# Reading a nanobody interface with a bacterial endonuclease domain-containing protein

The surface this nanobody covers, on a bacterial endonuclease domain-containing protein, consists of exposed β-strand flanked by helices and loops. It offers backbone hydrogen bonds, small hydrophobic patches and many charged side chains.

Target sequence: MTPAEKLLWQEVRANKLGVRFRRQQIIAGFIVDFYCHKAALVVEVDGDIHDLQPEEDARREKVLSALGLRIVRFRNDEVVRNLSAVVRRIRKPVS

Starting nanobody: EVQLVESGGGVVQPGGSLRLSCAASGFTLSDYVMYWYRQAAGIERELIASIYRNGDTDYVDSVKGRFTISRDNSENTMYLQMNSLRAEDTGLYYCAKPRTTHPNVISYNDDYLYWGQGTLVTVSS

Modelled complex:
């Protein structure tokens, strides 16, 4: 896990948001950063822009969306810089 | 083609009000979460308000209670009503849309957004 993923994990682990999150969950052959089954929610922390794979990202979003999952994406540095805002934005869809 | 056109910016005194508009084309605005960002000189863009598909809203603390995000689905237009304006509200204001075509995806990653051109708000006495 990256430093940003470790920071976010500390905020969502142990039912801190009232629901259980799993990290590094395999769904339809994809490893997702964080997953809440009860909310059908995937949370992704995007890495460096030069590591982006647009075609594979689009296919991943299509497959996960077809399974009825909601996907919330954050930039890595936003998680580090503004963790409380990230947590607030995750809390909305899990409520 | 996705297009976002902001308007309504201008010069206003502290305590004043402005209403910004974001005219959207190439997509149905109410199908997606939509955002307002602002950028003061020398600072990174800041997300200040969001309106979700179901109409729920979210605001950064510095504008909560003063700014209201809304939309008019019949005009495919989003608004930002800004009241009690302060000097620190000065900046370029952008509306933004997730680049994804999947309504279930909410992106707070700047690299995955469509942006408008921005409209300048100057709050000065």

Every structure and effect described here is predicted, and none rests on measurement. Numbering is sequential along each chain and follows no antibody scheme. All substitutions are in the binder, and each variant is compared with the parent sequence, the best design so far, which changes only when a variant improves on it.

## Variant 1

In CDR3, the third antigen-binding loop, aspartate 111 changes to valine and tyrosine 112 to methionine. Asp111 rests against target Ile49, while Tyr112 contacts target Leu52 and hydrogen-bonds to Asp57 and Arg73. Should the binder carry both substitutions, its predicted affinity falls. No reliable complex emerges, and neither change can be singled out.

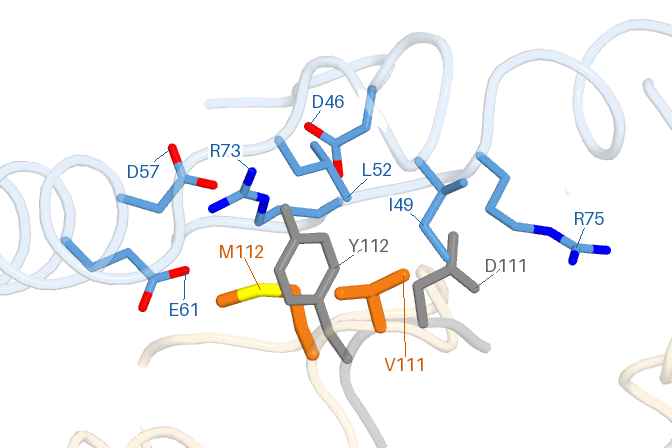
Aspartate 111 to valine and tyrosine 112 to methionine near target Ile49, Asp57 and Arg73, with old side chains gray, new ones orange and target residues blue. These views use one predicted model apiece and draw its polar contacts as dashes; the text goes by what most predictions agree on, which may be fewer bonds.

## Variant 2

Asparagine 109, which hydrogen-bonds to target Asp46 and lies against Arg75, changes to serine. This mutant is classed as affinity-reducing in the prediction. Its placement is uncertain, but serine may be too short to reach those partners.

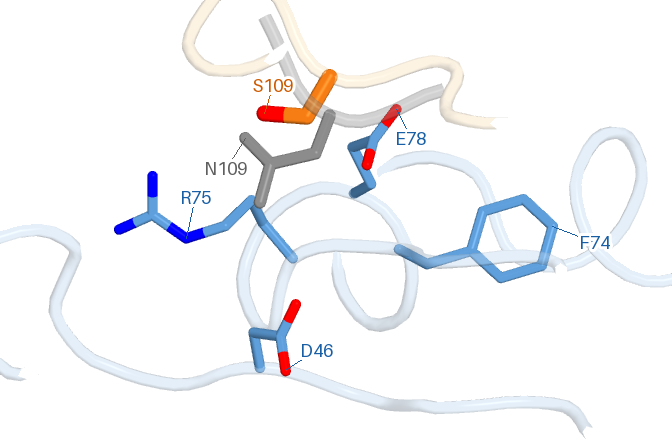
Asparagine 109 to serine, near target Asp46 and Arg75.

## Variant 3

Isoleucine 106 changes to methionine and asparagine 109 to arginine. Ile106 pairs its backbone with target Ile71 and Arg73 and touches Val72; Asn109 meets target Asp46 and Arg75. Modelled binding trails that of the parent sequence. No dependable geometry results, though repulsion between the new arginine and target Arg75 could contribute.

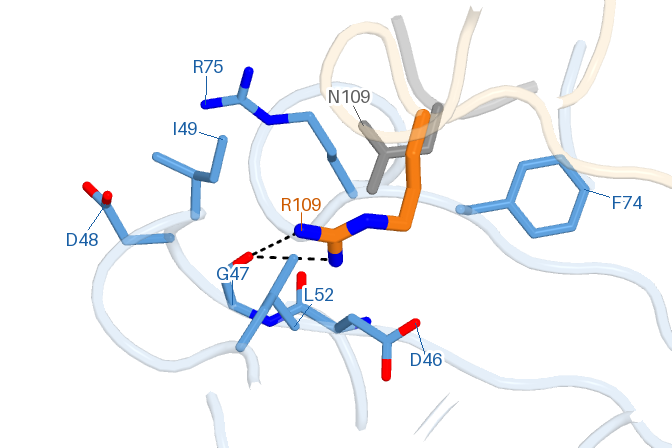
Asparagine 109 to arginine, near target Asp46, Ile49 and Arg75.

## Variant 4

Tyrosine 59, a CDR2 residue that grazes target Arg88, changes to glutamine. What this produces is weaker predicted binding. The complex is poorly defined, and so marginal a contact does not explain the loss.

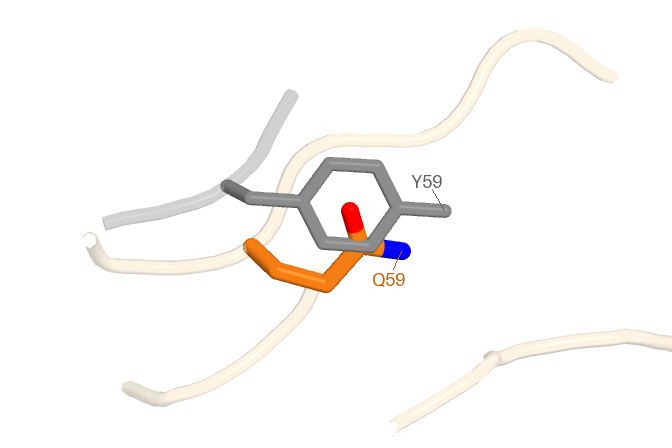
Tyrosine 59 to glutamine, with no target residue close enough to draw.

## Variant 5

Aspartate 110, which forms a salt bridge with target Arg75, changes to proline. With proline here, the binder's affinity is expected to rise, and the substitution is kept. Pro110 lies against Arg75, and binder Asp111 takes up the salt bridge. Proline may stiffen the loop in a suitable shape while its neighbor preserves the charge pairing.

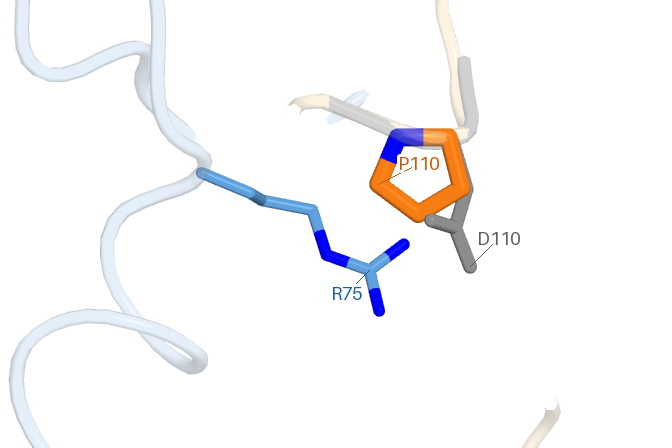
Aspartate 110 to proline, beside target Arg75.

## Variant 6

Histidine 102 changes to tyrosine and tyrosine 108 to valine. His102 touches target Glu61 and Lys62; Tyr108 covers target Val72, Phe74 and Arg89 and pairs its backbone with Arg73. The prediction classes the pair as strongly affinity-reducing. No trustworthy pose remains. Valine probably cannot fill the ring's space, although its effect is not isolated.

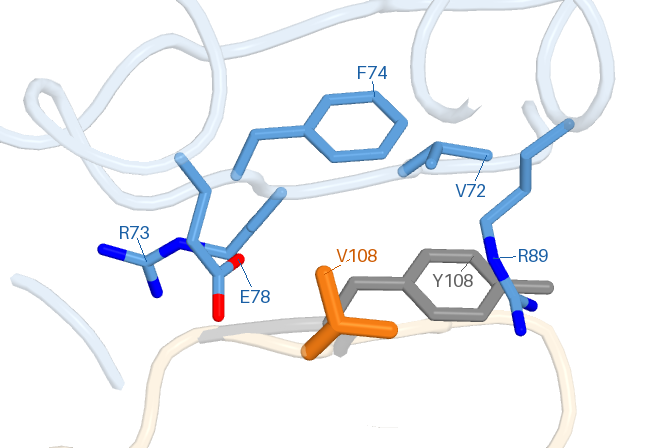
Tyrosine 108 to valine, near target Val72, Phe74 and Arg89.

## Variant 7

Tyrosine 112, which contacts target Leu52, Asp57 and Arg73, changes to leucine. Computed binding surpasses that of the parent sequence, so leucine is carried forward. Leu112 retains only the packing against Arg73. Tyrosine's hydrogen bonds may scarcely have repaid the cost of removing water from the polar groups.

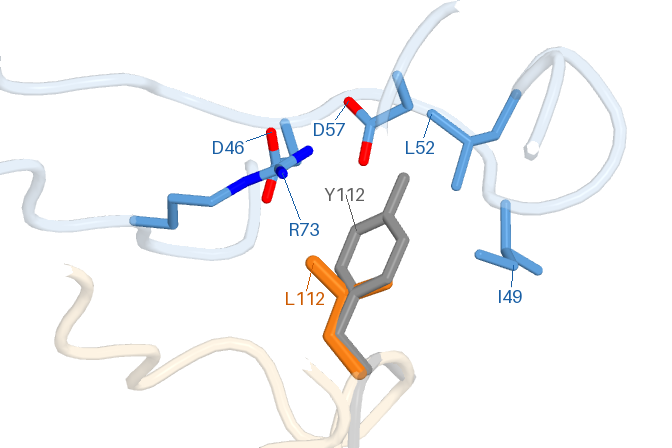
Tyrosine 112 to leucine, near target Leu52, Asp57 and Arg73.

## Variant 8

Aspartate 111, now touching target Ile49 and salt-bridged to Arg75, changes to tyrosine. The result is much weaker predicted binding. Tyr111 contacts both residues but carries no charge, and binder Asn109 loses a backbone hydrogen bond to target Arg73, suggesting that the ring also disturbs the loop.

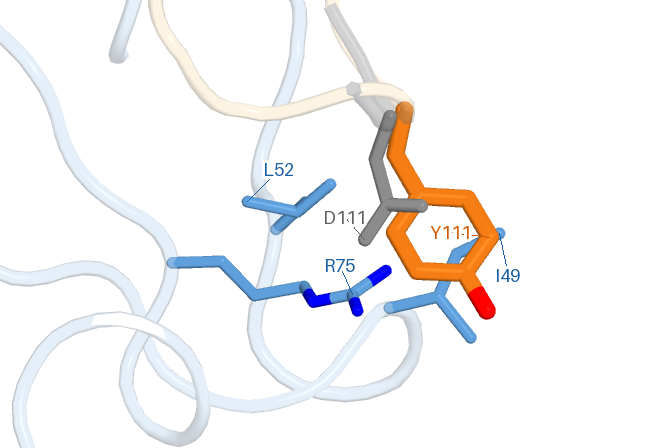
Aspartate 111 to tyrosine, near target Ile49, Leu52 and Arg75.

## Variant 9

Threonine 57, which brushes target Lys92 from CDR2, changes to glutamate. Should the binder carry it, predicted affinity holds about steady, and threonine stays. Glu57 remains peripheral, apparently too loosely placed to exploit the opposite charge.

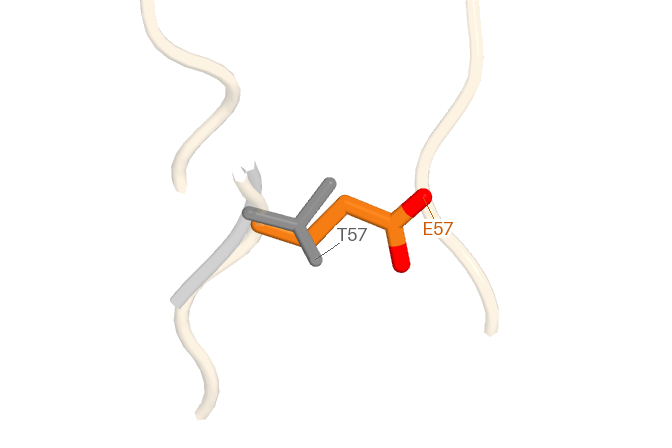
Threonine 57 to glutamate, with no target residue near enough to show.

## Variant 10

Isoleucine 106 changes to tyrosine and proline 110 back to aspartate. Ile106 pairs with the target strand at Ile71 and Arg73, and Pro110 touches target Arg75. This mutant is computed to be strongly affinity-reducing. Tyr106 keeps the pairing and adds contacts with target Arg70 and Val72, while Asp110 regains its salt bridge. These contacts do not explain the loss, though variant 5 suggests that removing proline contributes.

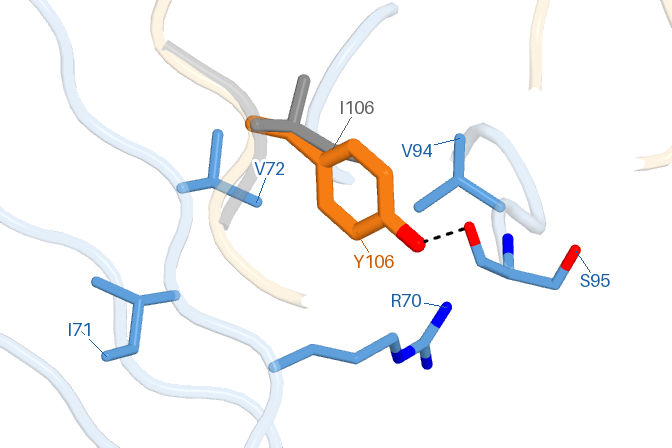
Isoleucine 106 to tyrosine, near target Arg70, Ile71 and Val72.

## Variant 11

Threonine 100 changes to serine and histidine 102 to glutamine. Thr100 hydrogen-bonds to target Glu61, and His102 lies along the target helix at Glu61, Lys62 and Ser65. Predicted binding exceeds that of the parent sequence, and both substitutions are kept. The contacts are unchanged, so the gain has no evident cause and cannot be assigned to either alone.

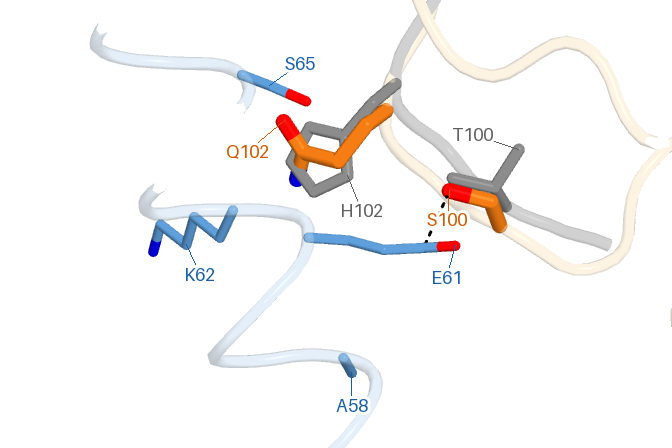
Threonine 100 to serine and histidine 102 to glutamine, near target Glu61, Lys62 and Ser65.

## Variant 12

Threonine 101, which has no lasting contact with the target, changes to aspartate. What this produces is essentially unaltered binding in the model, so threonine remains. Asp101 also finds no steady partner, which probably explains the tolerance.

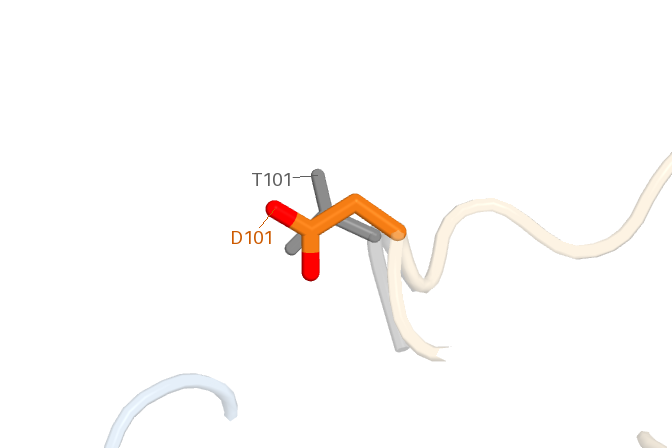
Threonine 101 to aspartate, with no target residue within drawing range.

## Variant 13

Glutamine 102 changes to tyrosine and asparagine 104 to serine. Gln102 lies on the target helix, and Asn104 pairs its backbone with target Ile71. The predicted class is affinity-neutral, and neither is adopted. Those contacts persist, Ser104 hydrogen-bonds to target Ser65 and touches Arg70, and binder Asp58 reaches target Lys92. Such additions may merely replace interactions with water.

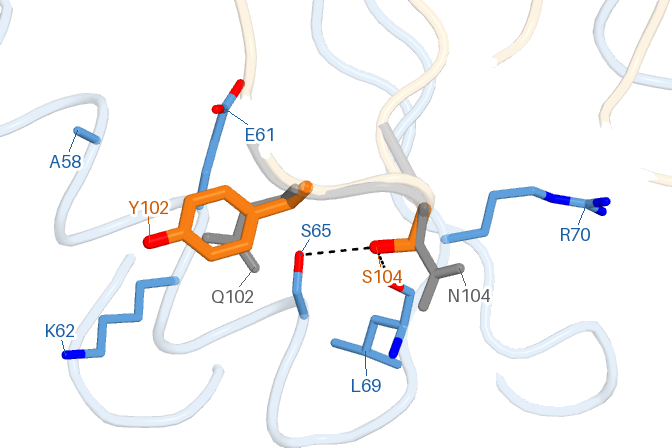
Glutamine 102 to tyrosine and asparagine 104 to serine, near target Glu61, Ser65 and Arg70.

## Variant 14

Tyrosine 52, in glancing contact with target Lys92, changes to phenylalanine. Modelled binding surpasses that of the parent sequence, and this CDR2 substitution is retained. Phe52 touches Lys92 just as lightly, so the contacts do not reveal why losing the hydroxyl helps.

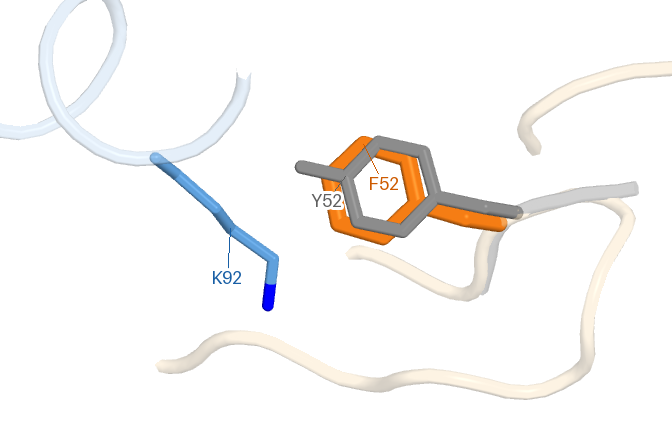
Tyrosine 52 to phenylalanine, near target Lys92.

## Variant 15

Isoleucine 106, backbone-bonded to target Ile71 and Arg73, changes to serine. The substitution produces far weaker predicted binding. No convincing complex forms. Because β-branched residues favor extended backbones, isoleucine may hold this segment ready for strand pairing.

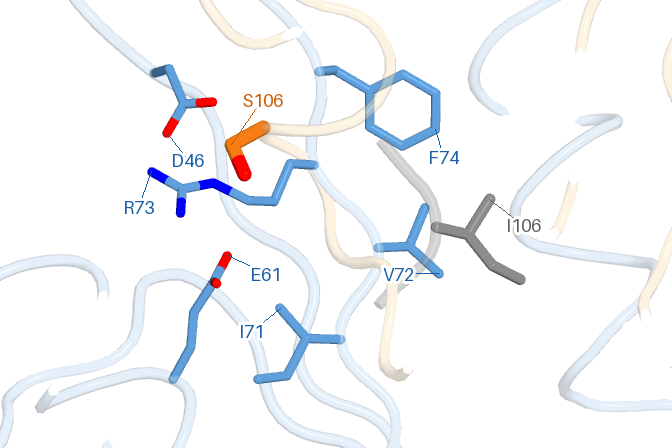
Isoleucine 106 to serine, laid onto the earlier design's pose near target Ile71, Val72 and Arg73.

## Variant 16

Valine 105, nestled against target Glu61 and Ile71, changes to leucine. Should the binder carry leucine, its expected affinity falls sharply. Leu105 keeps both contacts and also reaches target Arg73, so the longer side chain may crowd the space between helix and strand.

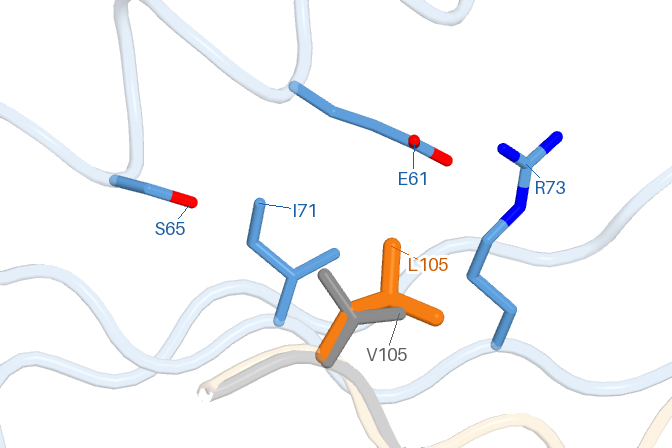
Valine 105 to leucine, near target Glu61, Ile71 and Arg73.

## Variant 17

Aspartate 111, partner of target Ile49 and Arg75, changes to leucine. The prediction classes this mutant as affinity-reducing. Leu111 meets target Ile49 and Leu52, but hydrophobic contact apparently cannot replace the salt bridge, consistent with the tyrosine result here.

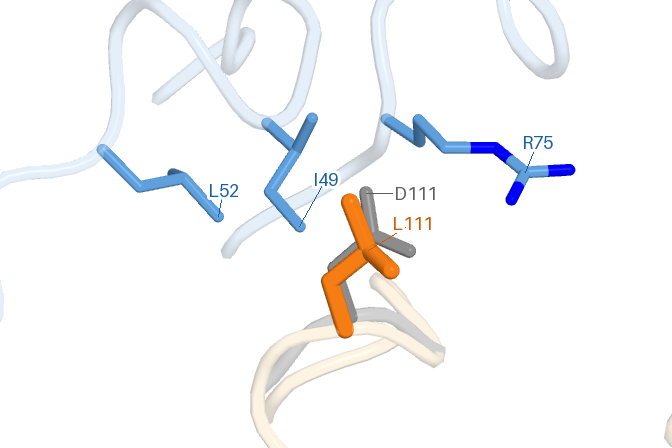
Aspartate 111 to leucine, near target Ile49, Leu52 and Arg75.

## Variant 18

Serine 100, hydrogen-bonded to target Glu61, changes to tyrosine. Computed binding trails far behind that of the parent sequence. Tyr100 bonds to target Asp57 instead and presses against Asp57, Ala58 and Glu61. The site probably suits a short hydroxyl-bearing side chain that can engage Glu61.

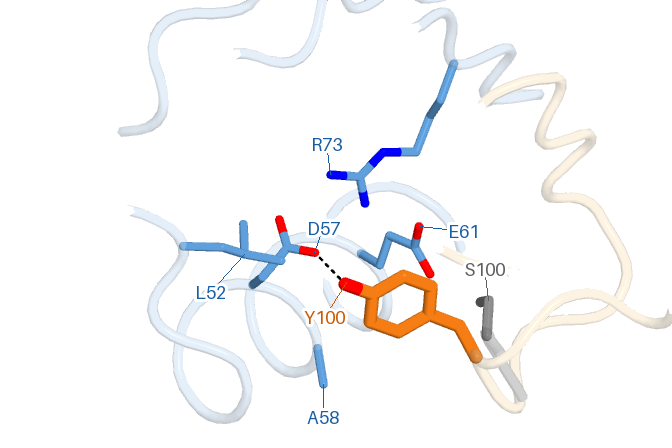
Serine 100 to tyrosine, near target Asp57, Ala58 and Glu61.

## The resulting design

The best design, predicted to bind far better than the start, carries tyrosine 52 to phenylalanine, threonine 100 to serine, histidine 102 to glutamine, aspartate 110 to proline and tyrosine 112 to leucine.

Final sequence: EVQLVESGGGVVQPGGSLRLSCAASGFTLSDYVMYWYRQAAGIERELIASIFRNGDTDYVDSVKGRFTISRDNSENTMYLQMNSLRAEDTGLYYCAKPRSTQPNVISYNPDLLYWGQGTLVTVSS

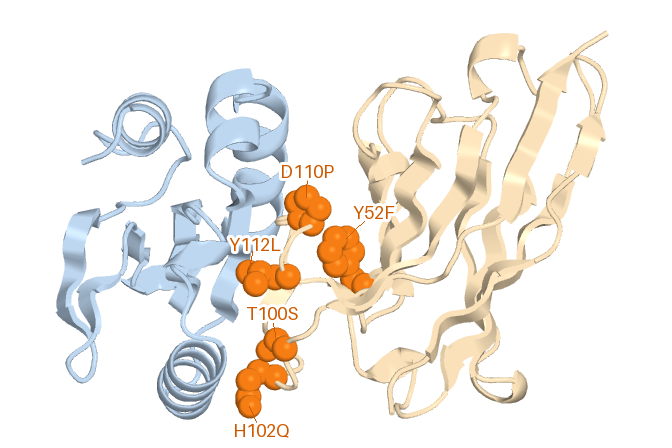
The whole final complex, with the target pale blue, the binder pale orange and side chains that differ from the start as orange spheres.

## What the target asks of a binder

The predictions favor a CDR3 that pairs with the target strand at Ile71 and Arg73 through the backbone of binder positions 104, 106 and 108. They prefer β-branched Val105 and Ile106, and probably an aromatic ring at 108. Around target Asp46, Arg75 and Arg73, they favor the binder's amide at 109, proline at 110, carboxylate at 111 and leucine at 112.

Facing target Glu61, binder position 100 suits a small hydroxyl, while 102 appears more tolerant. At the rim, binder Glu44 and Asp58 form salt bridges with target Arg81 and Arg88, and the binder fares best with Phe52 and Tyr59.

The predictions disfavor added bulk at binder positions 100 and 105, serine at 106 or 109, and loss of the charge at 111. On this surface, additional contacts alone are a poor guide to predicted affinity.